The target is the TonB C-terminal domain-containing protein from the Telluria group.

Target sequence: MMFRFDLRLLGIALLCGSFAGRTAFAQEAEHPTHQADRSARVNLPGCARPQYPRSALLLEAEGTVTLSYLIGADGTVKESRVFRSSGNAELDEAARIALAKCRFDPAVVDGQPVEAWTKMQYLWKLDARPMYSF

Starting minibinder sequence: QNEIRTFYLEITVTDEETGETTIVYVKVNARKLPDGGVEFSIEQELQVGDLEVEPEDFVEPIRKFLLELLQ

Backbone model:
């Protein structure tokens, strides 16, 4: 299986001693805005990490939940569904509720924000995040 | 002494066989090592799209990207 990866920096959160002069974050956005249709996108800094439900933690339940959100033209979640269960209903519900509070950029069709369904995947995993060192 | 910095990255992952894409959003804590390398952890991850991507598939792309940023 071969993947292509295209990365871009969305933001930095560190000690802010470098705002001297212009805007340290003031990019003339090089992103094409508008014209092209696009799906809804999530603003990760505006998302709280879902908390492991205690009962699921005690059962050591893990798994990926796939959610469907109806994202309004204003970027808010209008409706949410579990599209595919993680295998544990409490994990599914915890993710659904928490990620519904994220801020989204709405889908755009013909240059206009529109209400549209989008899918999101969240992995519930108990292992500590590994430190990668190179 | 190099300090840990937090980066928010967007990774557009395309399956070259099918053309299917998923966008992986990560919050990464990273620092430059004394020997010129980088060490990092993924604090938070969220995927938007139908293609499920394992962290092992995008660790190396993150490493390369961070090495350029921390120059």
């Amino acid at each position: 299986m071969m993947f292509r990866f295209d990365l871009r920096l969305l933001g930095i959160a560190l000690l802010c001693g470098s705002f001297a002069g212009r805007t340290a974050f003031a990019q003339e956005a090089e992103h094409p805005t508008h014209q092209a249709d696009r799906s809804a996108r999530v603003n990760l800094p505006g998302c709280a990490r879902p908390q492991y439900p205690r009962s699921a933690l005690l059962l050591e339940a893990e798994g990926t939940v796939t959610l469907s959100y109806l994202i309004g033209a204003d970027g808010t979640v209008k409706e949410s569904r579990v599209f595919r269960s993680s295998g544990n209903a409490e994990l599914d519900e915890a993710a659904r509720i928490a990620l519904a509070k994220c801020r989204f950029d709405p889908a755009v069709v013909d240059g206009q924000p529109v209400e549209a369904w989008t899918k999101m995947q969240y992995l519930w995993k108990l292992d500590a995040r590994p430190m990668y060192s190179f | 002494q190099n300090e840990i910095r937090t980066f928010y990255l967007e990774i557009t992952v395309t399956d070259e066989e099918t053309g299917e894409t998923t966008i992986v959003y990560v919050k990464v804590n990273a620092r430059k090592l004394p020997d010129g390398g980088v060490e990092f952890s993924i604090e938070q991850e969220l995927q938007v799209g139908d293609l499920e991507v394992e962290p092992e598939d995008f660790v190396e792309p993150i490493r390369k990207f961070l090495l350029e940023l921390l120059q």

All structures and effects described here were computed by structure prediction, and none was measured.

## Mutant 1: E39M

The binder carrying E39M was predicted to underperform the running best, at this point the starting design. E39, on the binder's third strand, had rested against target M131 and S133. Methionine kept only the M131 contact, and the salt bridge from binder E45 to target R129 disappeared. A greasier side chain apparently offered no advantage beside the target's C-terminal strand, and E39 stayed.

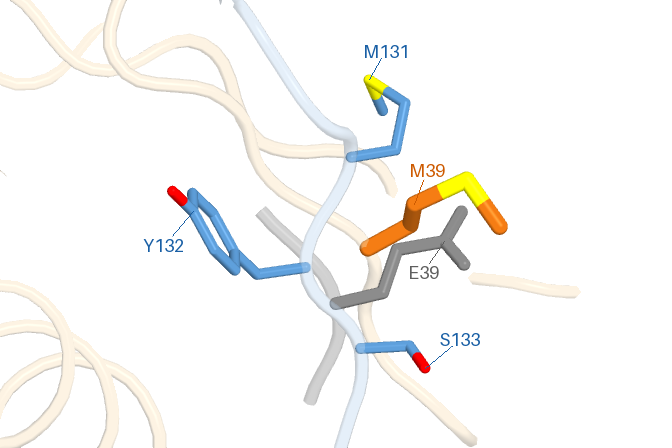
E39M beside target M131, Y132 and S133, with the old side chain in gray, the new one in orange and target residues in blue. Throughout, dashed lines are the polar contacts of just the one model drawn; the description keeps to bonds found in a majority of the models.

## Mutant 2: E45D/D50K

With the running best as the baseline, E45D/D50K sharply lowered predicted affinity. Binder E45, on the third strand, had formed a salt bridge with target R129, while D50, in the following loop, had paired with target K119 and hydrogen-bonded to Q121 through its backbone. The shorter D45 found no stable partner, K50 only grazed target L70, E115 and W117, and the binder shifted. Lost reach and reversed charge could each have contributed. Neither substitution was kept.

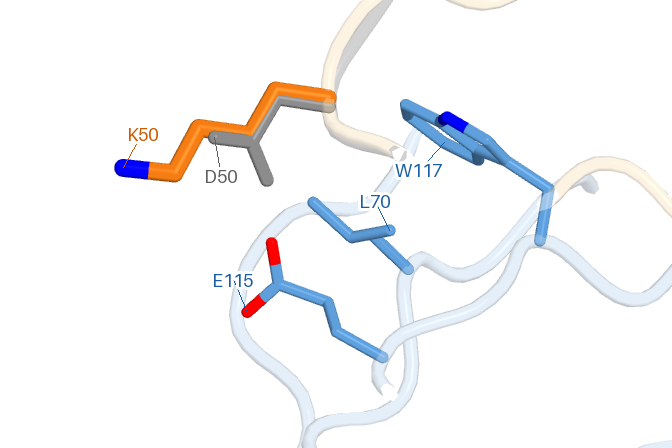
D50K near target L70, E115 and W117, with the old binder laid onto the new pose.

## Mutant 3: Y8R/T12K

The Y8R/T12K variant was predicted to bind much worse and was dropped. Both positions lay on the binder's first strand and kept their backbone hydrogen bonds, position 8 with target L10 and G11 and position 12 with target D6. However, Y8 had covered target L44 and P45, and arginine reached only L44. Binder K27 also ended up near the like-charged target R49. Losing the ring or adding positive charge may have hurt, but the two substitutions were not tested apart.

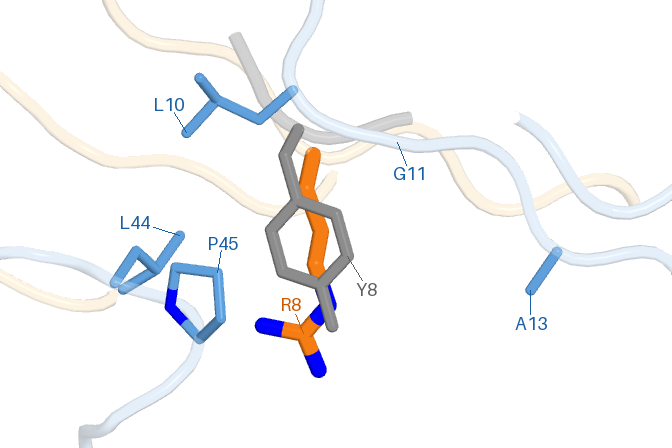
Y8R among target L10, G11, A13, L44 and P45.

## Mutant 4: I11A

The binder carrying I11A fell far short of the running best in predicted binding. I11, in the middle of the first strand, had nestled against target F5 and L7. With alanine, the binder could not be placed reliably on the target. A methyl group was presumably too small to cover these hydrophobic side chains, so isoleucine remained.

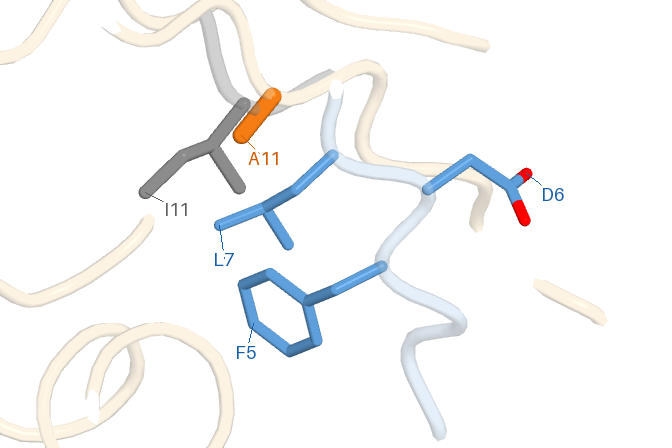
I11A beside target F5, D6 and L7.

## Mutant 5: E60W

Relative to the running best, E60W lowered predicted affinity and was set aside. E60, in the binder's helix, had only brushed target F134, and tryptophan made no lasting contact with the target. Neighboring binder V59 also lost its contact with F134. The large ring seems to have disturbed this edge of the interface without finding a surface to lie on.

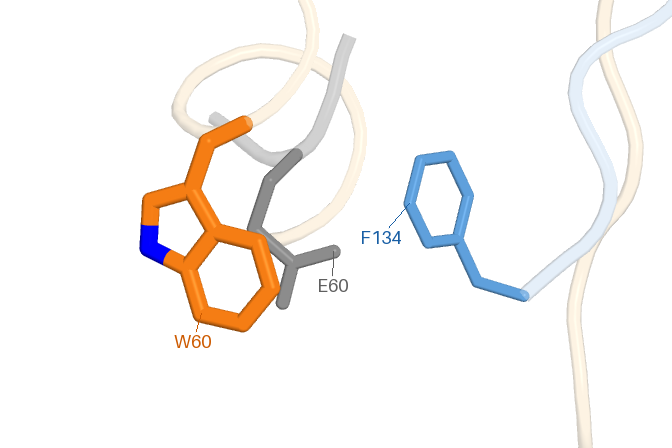
E60W near target F134.

## Mutant 6: E45K

The E45K variant was expected to bind far worse, and it yielded no dependable model of the complex. It put a positive charge on the third strand where glutamate had paired with target R129, with target R49 also nearby. Repulsion from these arginines was a plausible cause, and this time no second substitution clouded the result. E45 was retained.

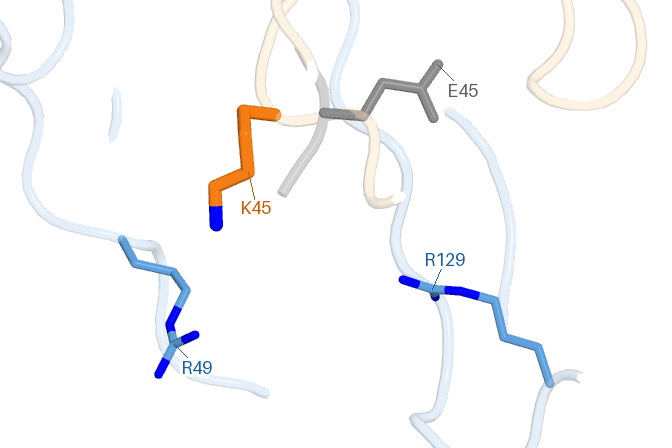
E45K near target R49 and R129.

## Mutant 7: L46Y

The binder carrying L46Y was predicted to underperform the running best by a wide margin. L46 projected from the third strand into a hydrophobic pocket lined by target V42, L44, C47, L99, M120 and Y122. With tyrosine, the binder's position became uncertain. The pocket likely had neither room for the longer ring nor a partner for its hydroxyl, and leucine stayed.

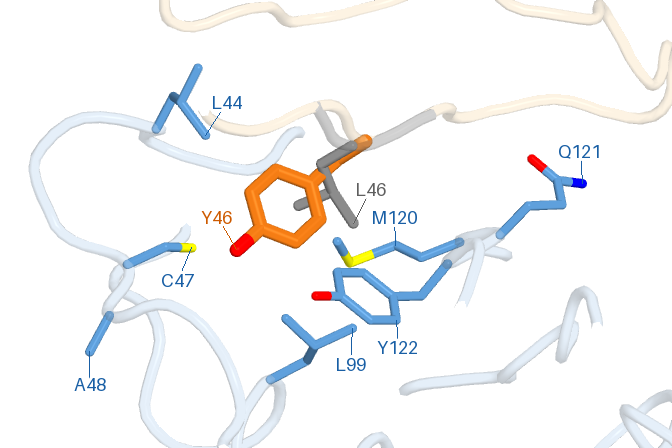
L46Y among target L44, C47, A48, L99, M120, Q121 and Y122.

## Mutant 8: Q44S

Measured against the running best's prediction, Q44S steeply reduced the computed affinity and was discarded. Q44, also on the third strand, had leaned on target L44 and hydrogen-bonded to the backbone of target C47. The serine mutant gave no trustworthy pose. Although serine is also polar, it was probably too short to reach this target loop.

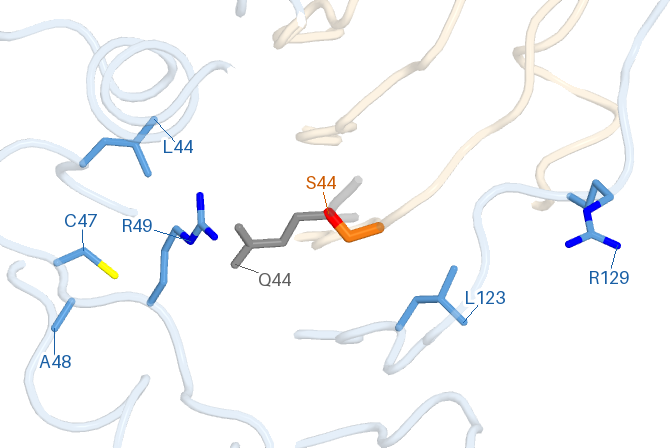
Q44S with target L44, C47, A48, R49, L123 and R129.

## Mutant 9: E45R/D50W

The E45R/D50W variant bound much worse in the prediction, with no convincing placement on the target. It removed the acids that had paired with target R129 and K119, putting a positive charge on the third strand and a bulky ring in the next loop. Given the E45K result, arginine alone might have explained the drop, leaving the effect of tryptophan unknown. Both acids were kept.

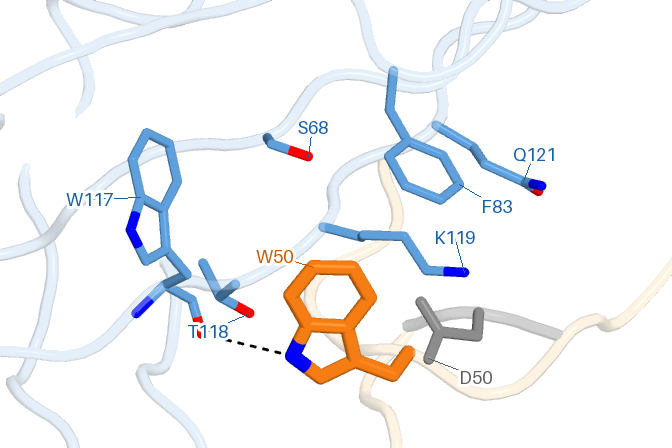
D50W with target S68, F83, W117, T118, K119 and Q121.

## Mutant 10: E3I

The binder carrying E3I was predicted to trail the running best and was not adopted. E3, in the binder's N-terminal loop, had no consistent target contact, and isoleucine merely skimmed target L15. Farther away, binder Y8 lost target L44 and P45, and binder V38 lost its backbone pairing with target F134. The local contacts did not explain these distant changes.

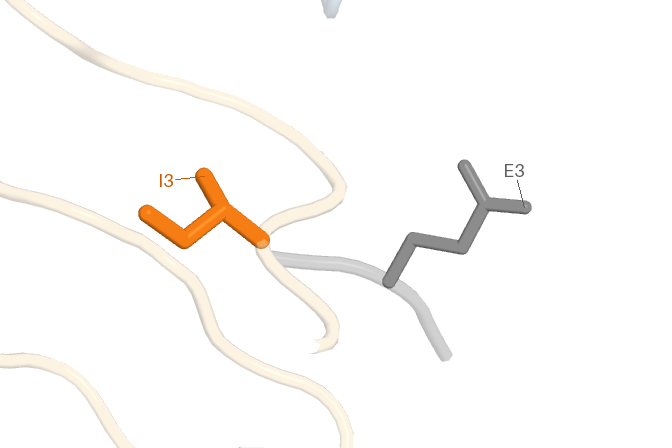
E3I, with the old binder laid onto the new pose and no target residue close enough to be drawn.

## Mutant 11: F7Y

With the running best as the baseline, F7Y raised predicted affinity. On the first strand, F7 had touched target L9. Tyrosine preserved that contact and also reached target I12, so a slightly longer aromatic side chain apparently covered more of the target's hydrophobic strand. The gain came despite the loss of the bonds from binder Q44 to target C47 and binder E45 to target R129, suggesting that neither was indispensable. This mutant became the running best.

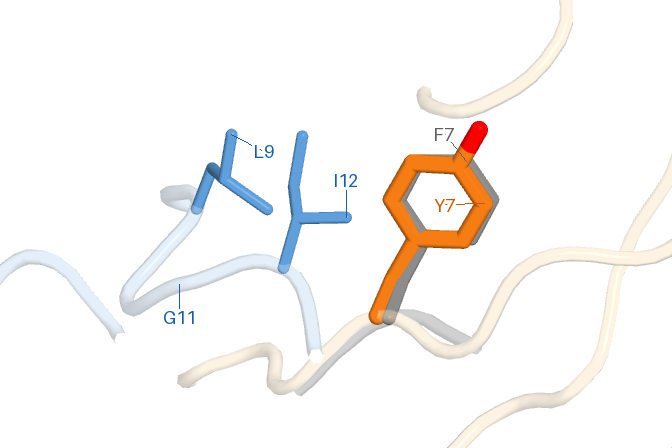
F7Y beside target L9, G11 and I12.

## Mutant 12: T14I/E39K

The T14I/E39K variant was modelled as binding far worse than the running best. T14, on the first strand, had made a further hydrogen bond to target R4 besides pairing with its backbone. Isoleucine kept the pairing and the packing but lost that extra bond. On the third strand, K39 touched target M131 as E39 had. The missing hydrogen bond, the charge reversal or both may have been responsible, and neither substitution was carried forward.

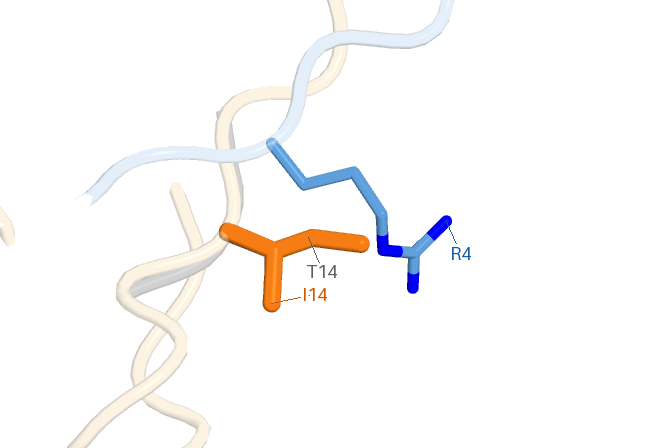
T14I next to target R4.

## Mutant 13: D50E

The binder carrying D50E roughly matched the running best in predicted binding. In the loop after the third strand, glutamate preserved the salt bridge to target K119 and lay against that lysine, but lost the backbone hydrogen bond to target Q121. The loop seemed able to accommodate either acid. With no clear gain, D50 stayed.

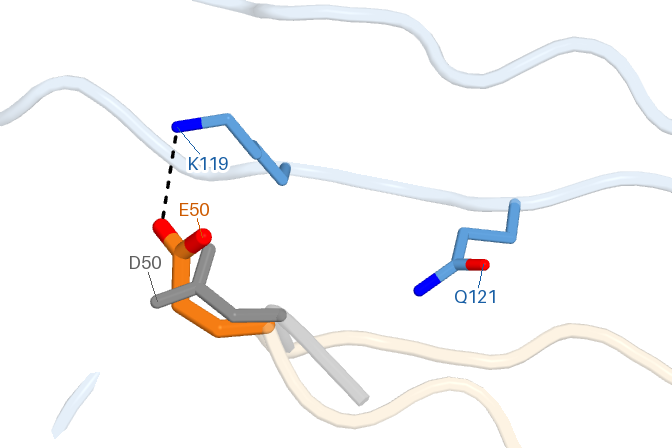
D50E near target K119 and Q121.

## Mutant 14: V48Y

Compared with the running best, V48Y increased the computed affinity. V48, at the end of the third strand, had touched only target V42. Tyrosine spread across target R41, V42, K119 and M120 and hydrogen-bonded to the backbone of V42. Elsewhere, binder E56 gained a salt bridge with target K125. Valine had apparently left space that suited a ring with a polar tip. Y48 joined Y7 in the new running best.

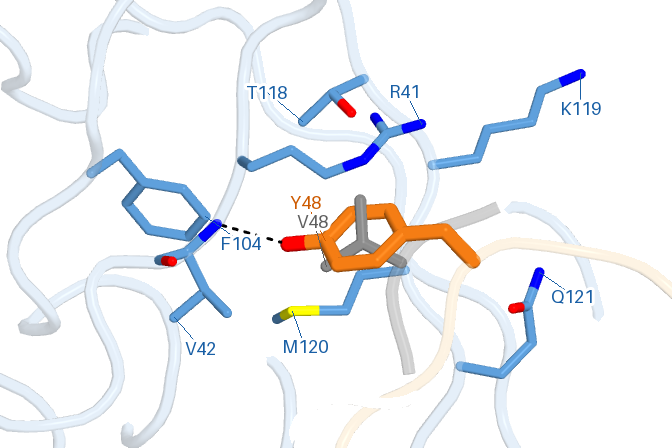
V48Y among target R41, V42, F104, T118, K119, M120 and Q121.

## Mutant 15: F40Y

The F40Y variant was predicted to bind much worse and was rejected. Like the phenylalanine before it, this third-strand tyrosine paired with the backbone of target Y132 and sat against Y132 and F134, although binder V59 lost touch with F134. These similar contacts did not account for so large a drop. One possibility is that the hydroxyl was poorly tolerated in this hydrophobic cluster.

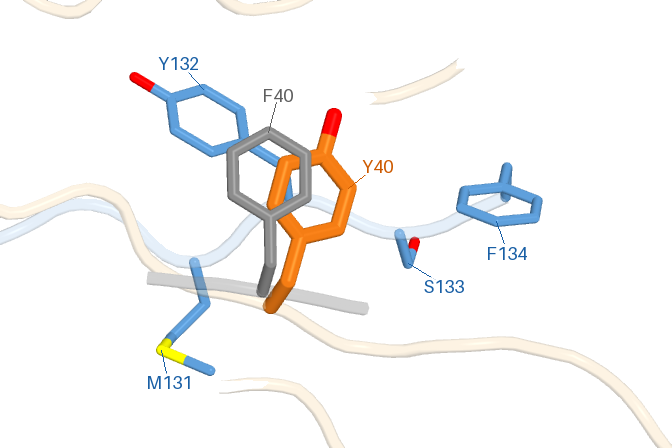
F40Y beside target M131, Y132, S133 and F134.

## Mutant 16: Y48N

The binder carrying Y48N lagged far behind the running best in predicted binding. At the end of the third strand, asparagine hydrogen-bonded to target T118 and the backbones of V42 and K119. It still touched target R41 and M120 but gave up the ring's packing against V42 and K119. Together with the valine result, this suggested that filling the site mattered more than adding hydrogen bonds. Y48 was retained.

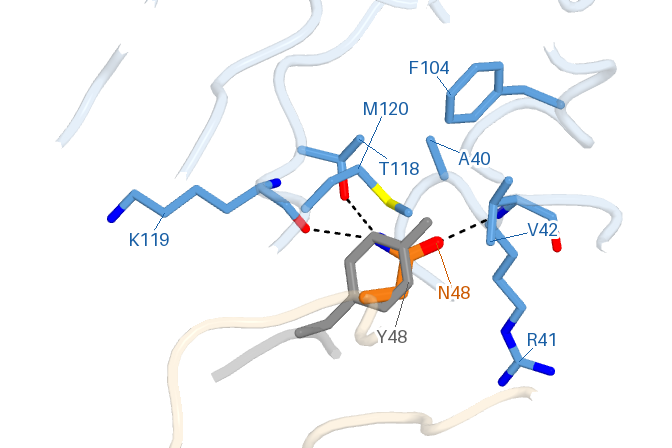
Y48N among target A40, R41, V42, F104, T118, K119 and M120.

## Mutant 17: P55D

Against the running best, P55D greatly lowered predicted affinity. P55, at the start of the helix, had made only glancing contact with target L123. Aspartate formed a salt bridge with target R129, while neighboring binder E56 lost its bridge to target K125. Proline may have held the start of the helix in a shape worth more than the new charge pair, and it was kept.

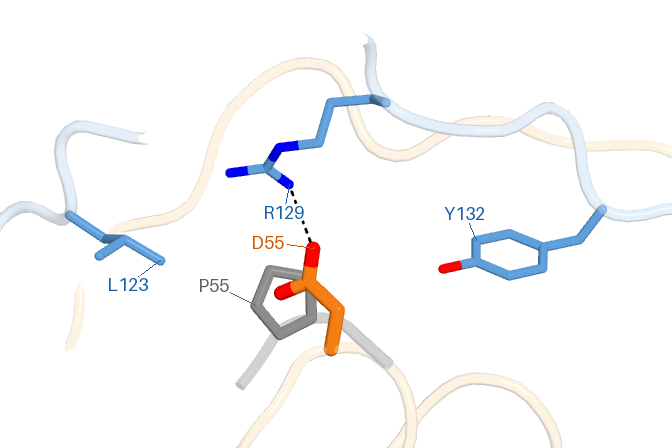
P55D near target L123, R129 and Y132.

## Mutant 18: L51E/P61R

The L51E/P61R variant was expected to bind worse and was not kept. L51, in the loop before the helix, had rested on target F3, whereas glutamate left F3 and scarcely reached target Q121. In the helix, R61 touched target F5 and L7 just as proline had. Both substitutions put charge where nonpolar residues had met a hydrophobic surface, so either could have caused the decline.

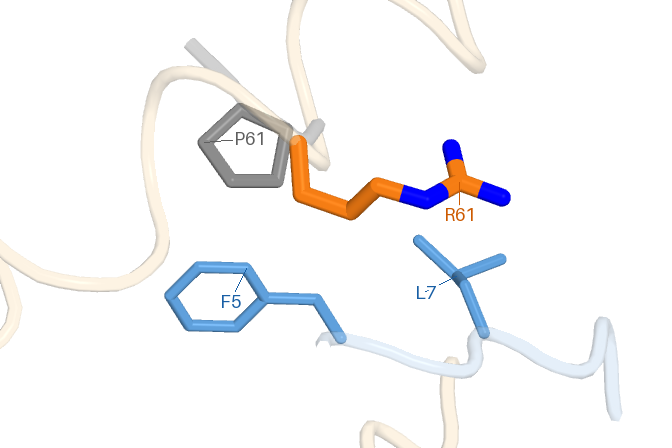
P61R beside target F5 and L7.

## Mutant 19: D15N/S41D

The binder carrying D15N/S41D was predicted to outperform the running best. At the end of the first strand, N15 touched target F3 as aspartate had, but without the charge. On the third strand, D41 kept serine's contact with target M131 and added a salt bridge to target R129, against which binder E43 now also settled. The new charge pair offered a likely explanation, though neutralizing position 15 may also have helped. Both substitutions were carried forward.

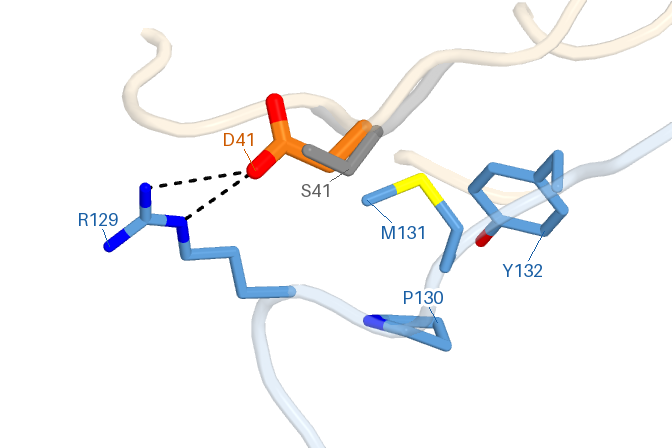
S41D with target R129, P130, M131 and Y132.

## The resulting design

The best design overall carried F7Y/D15N/S41D/V48Y. Its interface was modelled with confidence, and it was predicted to bind far better than the starting design.

Final sequence: QNEIRTYYLEITVTNEETGETTIVYVKVNARKLPDGGVEFDIEQELQYGDLEVEPEDFVEPIRKFLLELLQ

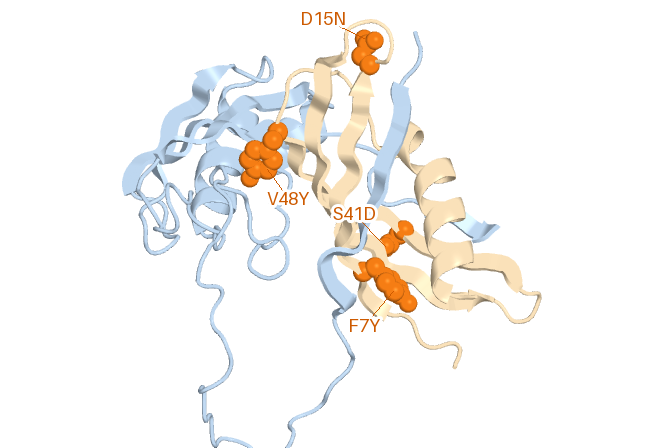
The whole final complex, with the target in pale blue, the binder in pale orange and the side chains that differ from the start as orange spheres.

## What the predictions favor

The predictions favored a binder that paired its backbone with the target's strands and covered the hydrophobic side chains alongside them. The binder's first strand ran along target M2 to A13, while its third strand paired with target Q121, Y132 and F134. Helix residues F58, P61, F65 and L69 helped cover target F5, L7 and L9.

Side chains had to suit their individual sites. Binder position 11 favored a substantial hydrophobic residue against target F5 and L7, position 46 a leucine in the pocket around target L99 and M120, and position 40 a phenylalanine against target Y132 and F134. Tyrosine was preferred at position 7, where it reached target I12, and at position 48, where it filled the space by target V42 and K119. Position 44 favored glutamine over the shorter serine.

Acidic residues appeared to suit the target's basic surface. In the final model, binder D41 and E43 paired with target R129, E54 and E56 with target K125, and E10 with target R8. Binder position 45 was best left as glutamate, and position 50 accepted either acid.

The predictions argued against positive charge at binder position 45, small residues at 11, 44 or 48, tyrosine at 40 or 46, and trading P55 for aspartate. New hydrophobic residues at the margins, at positions 3, 39 and 60, also lowered predicted affinity. An added hydrogen bond or salt bridge was no guarantee of improvement, and the favored substitutions preserved their own packing contacts, mostly while extending them.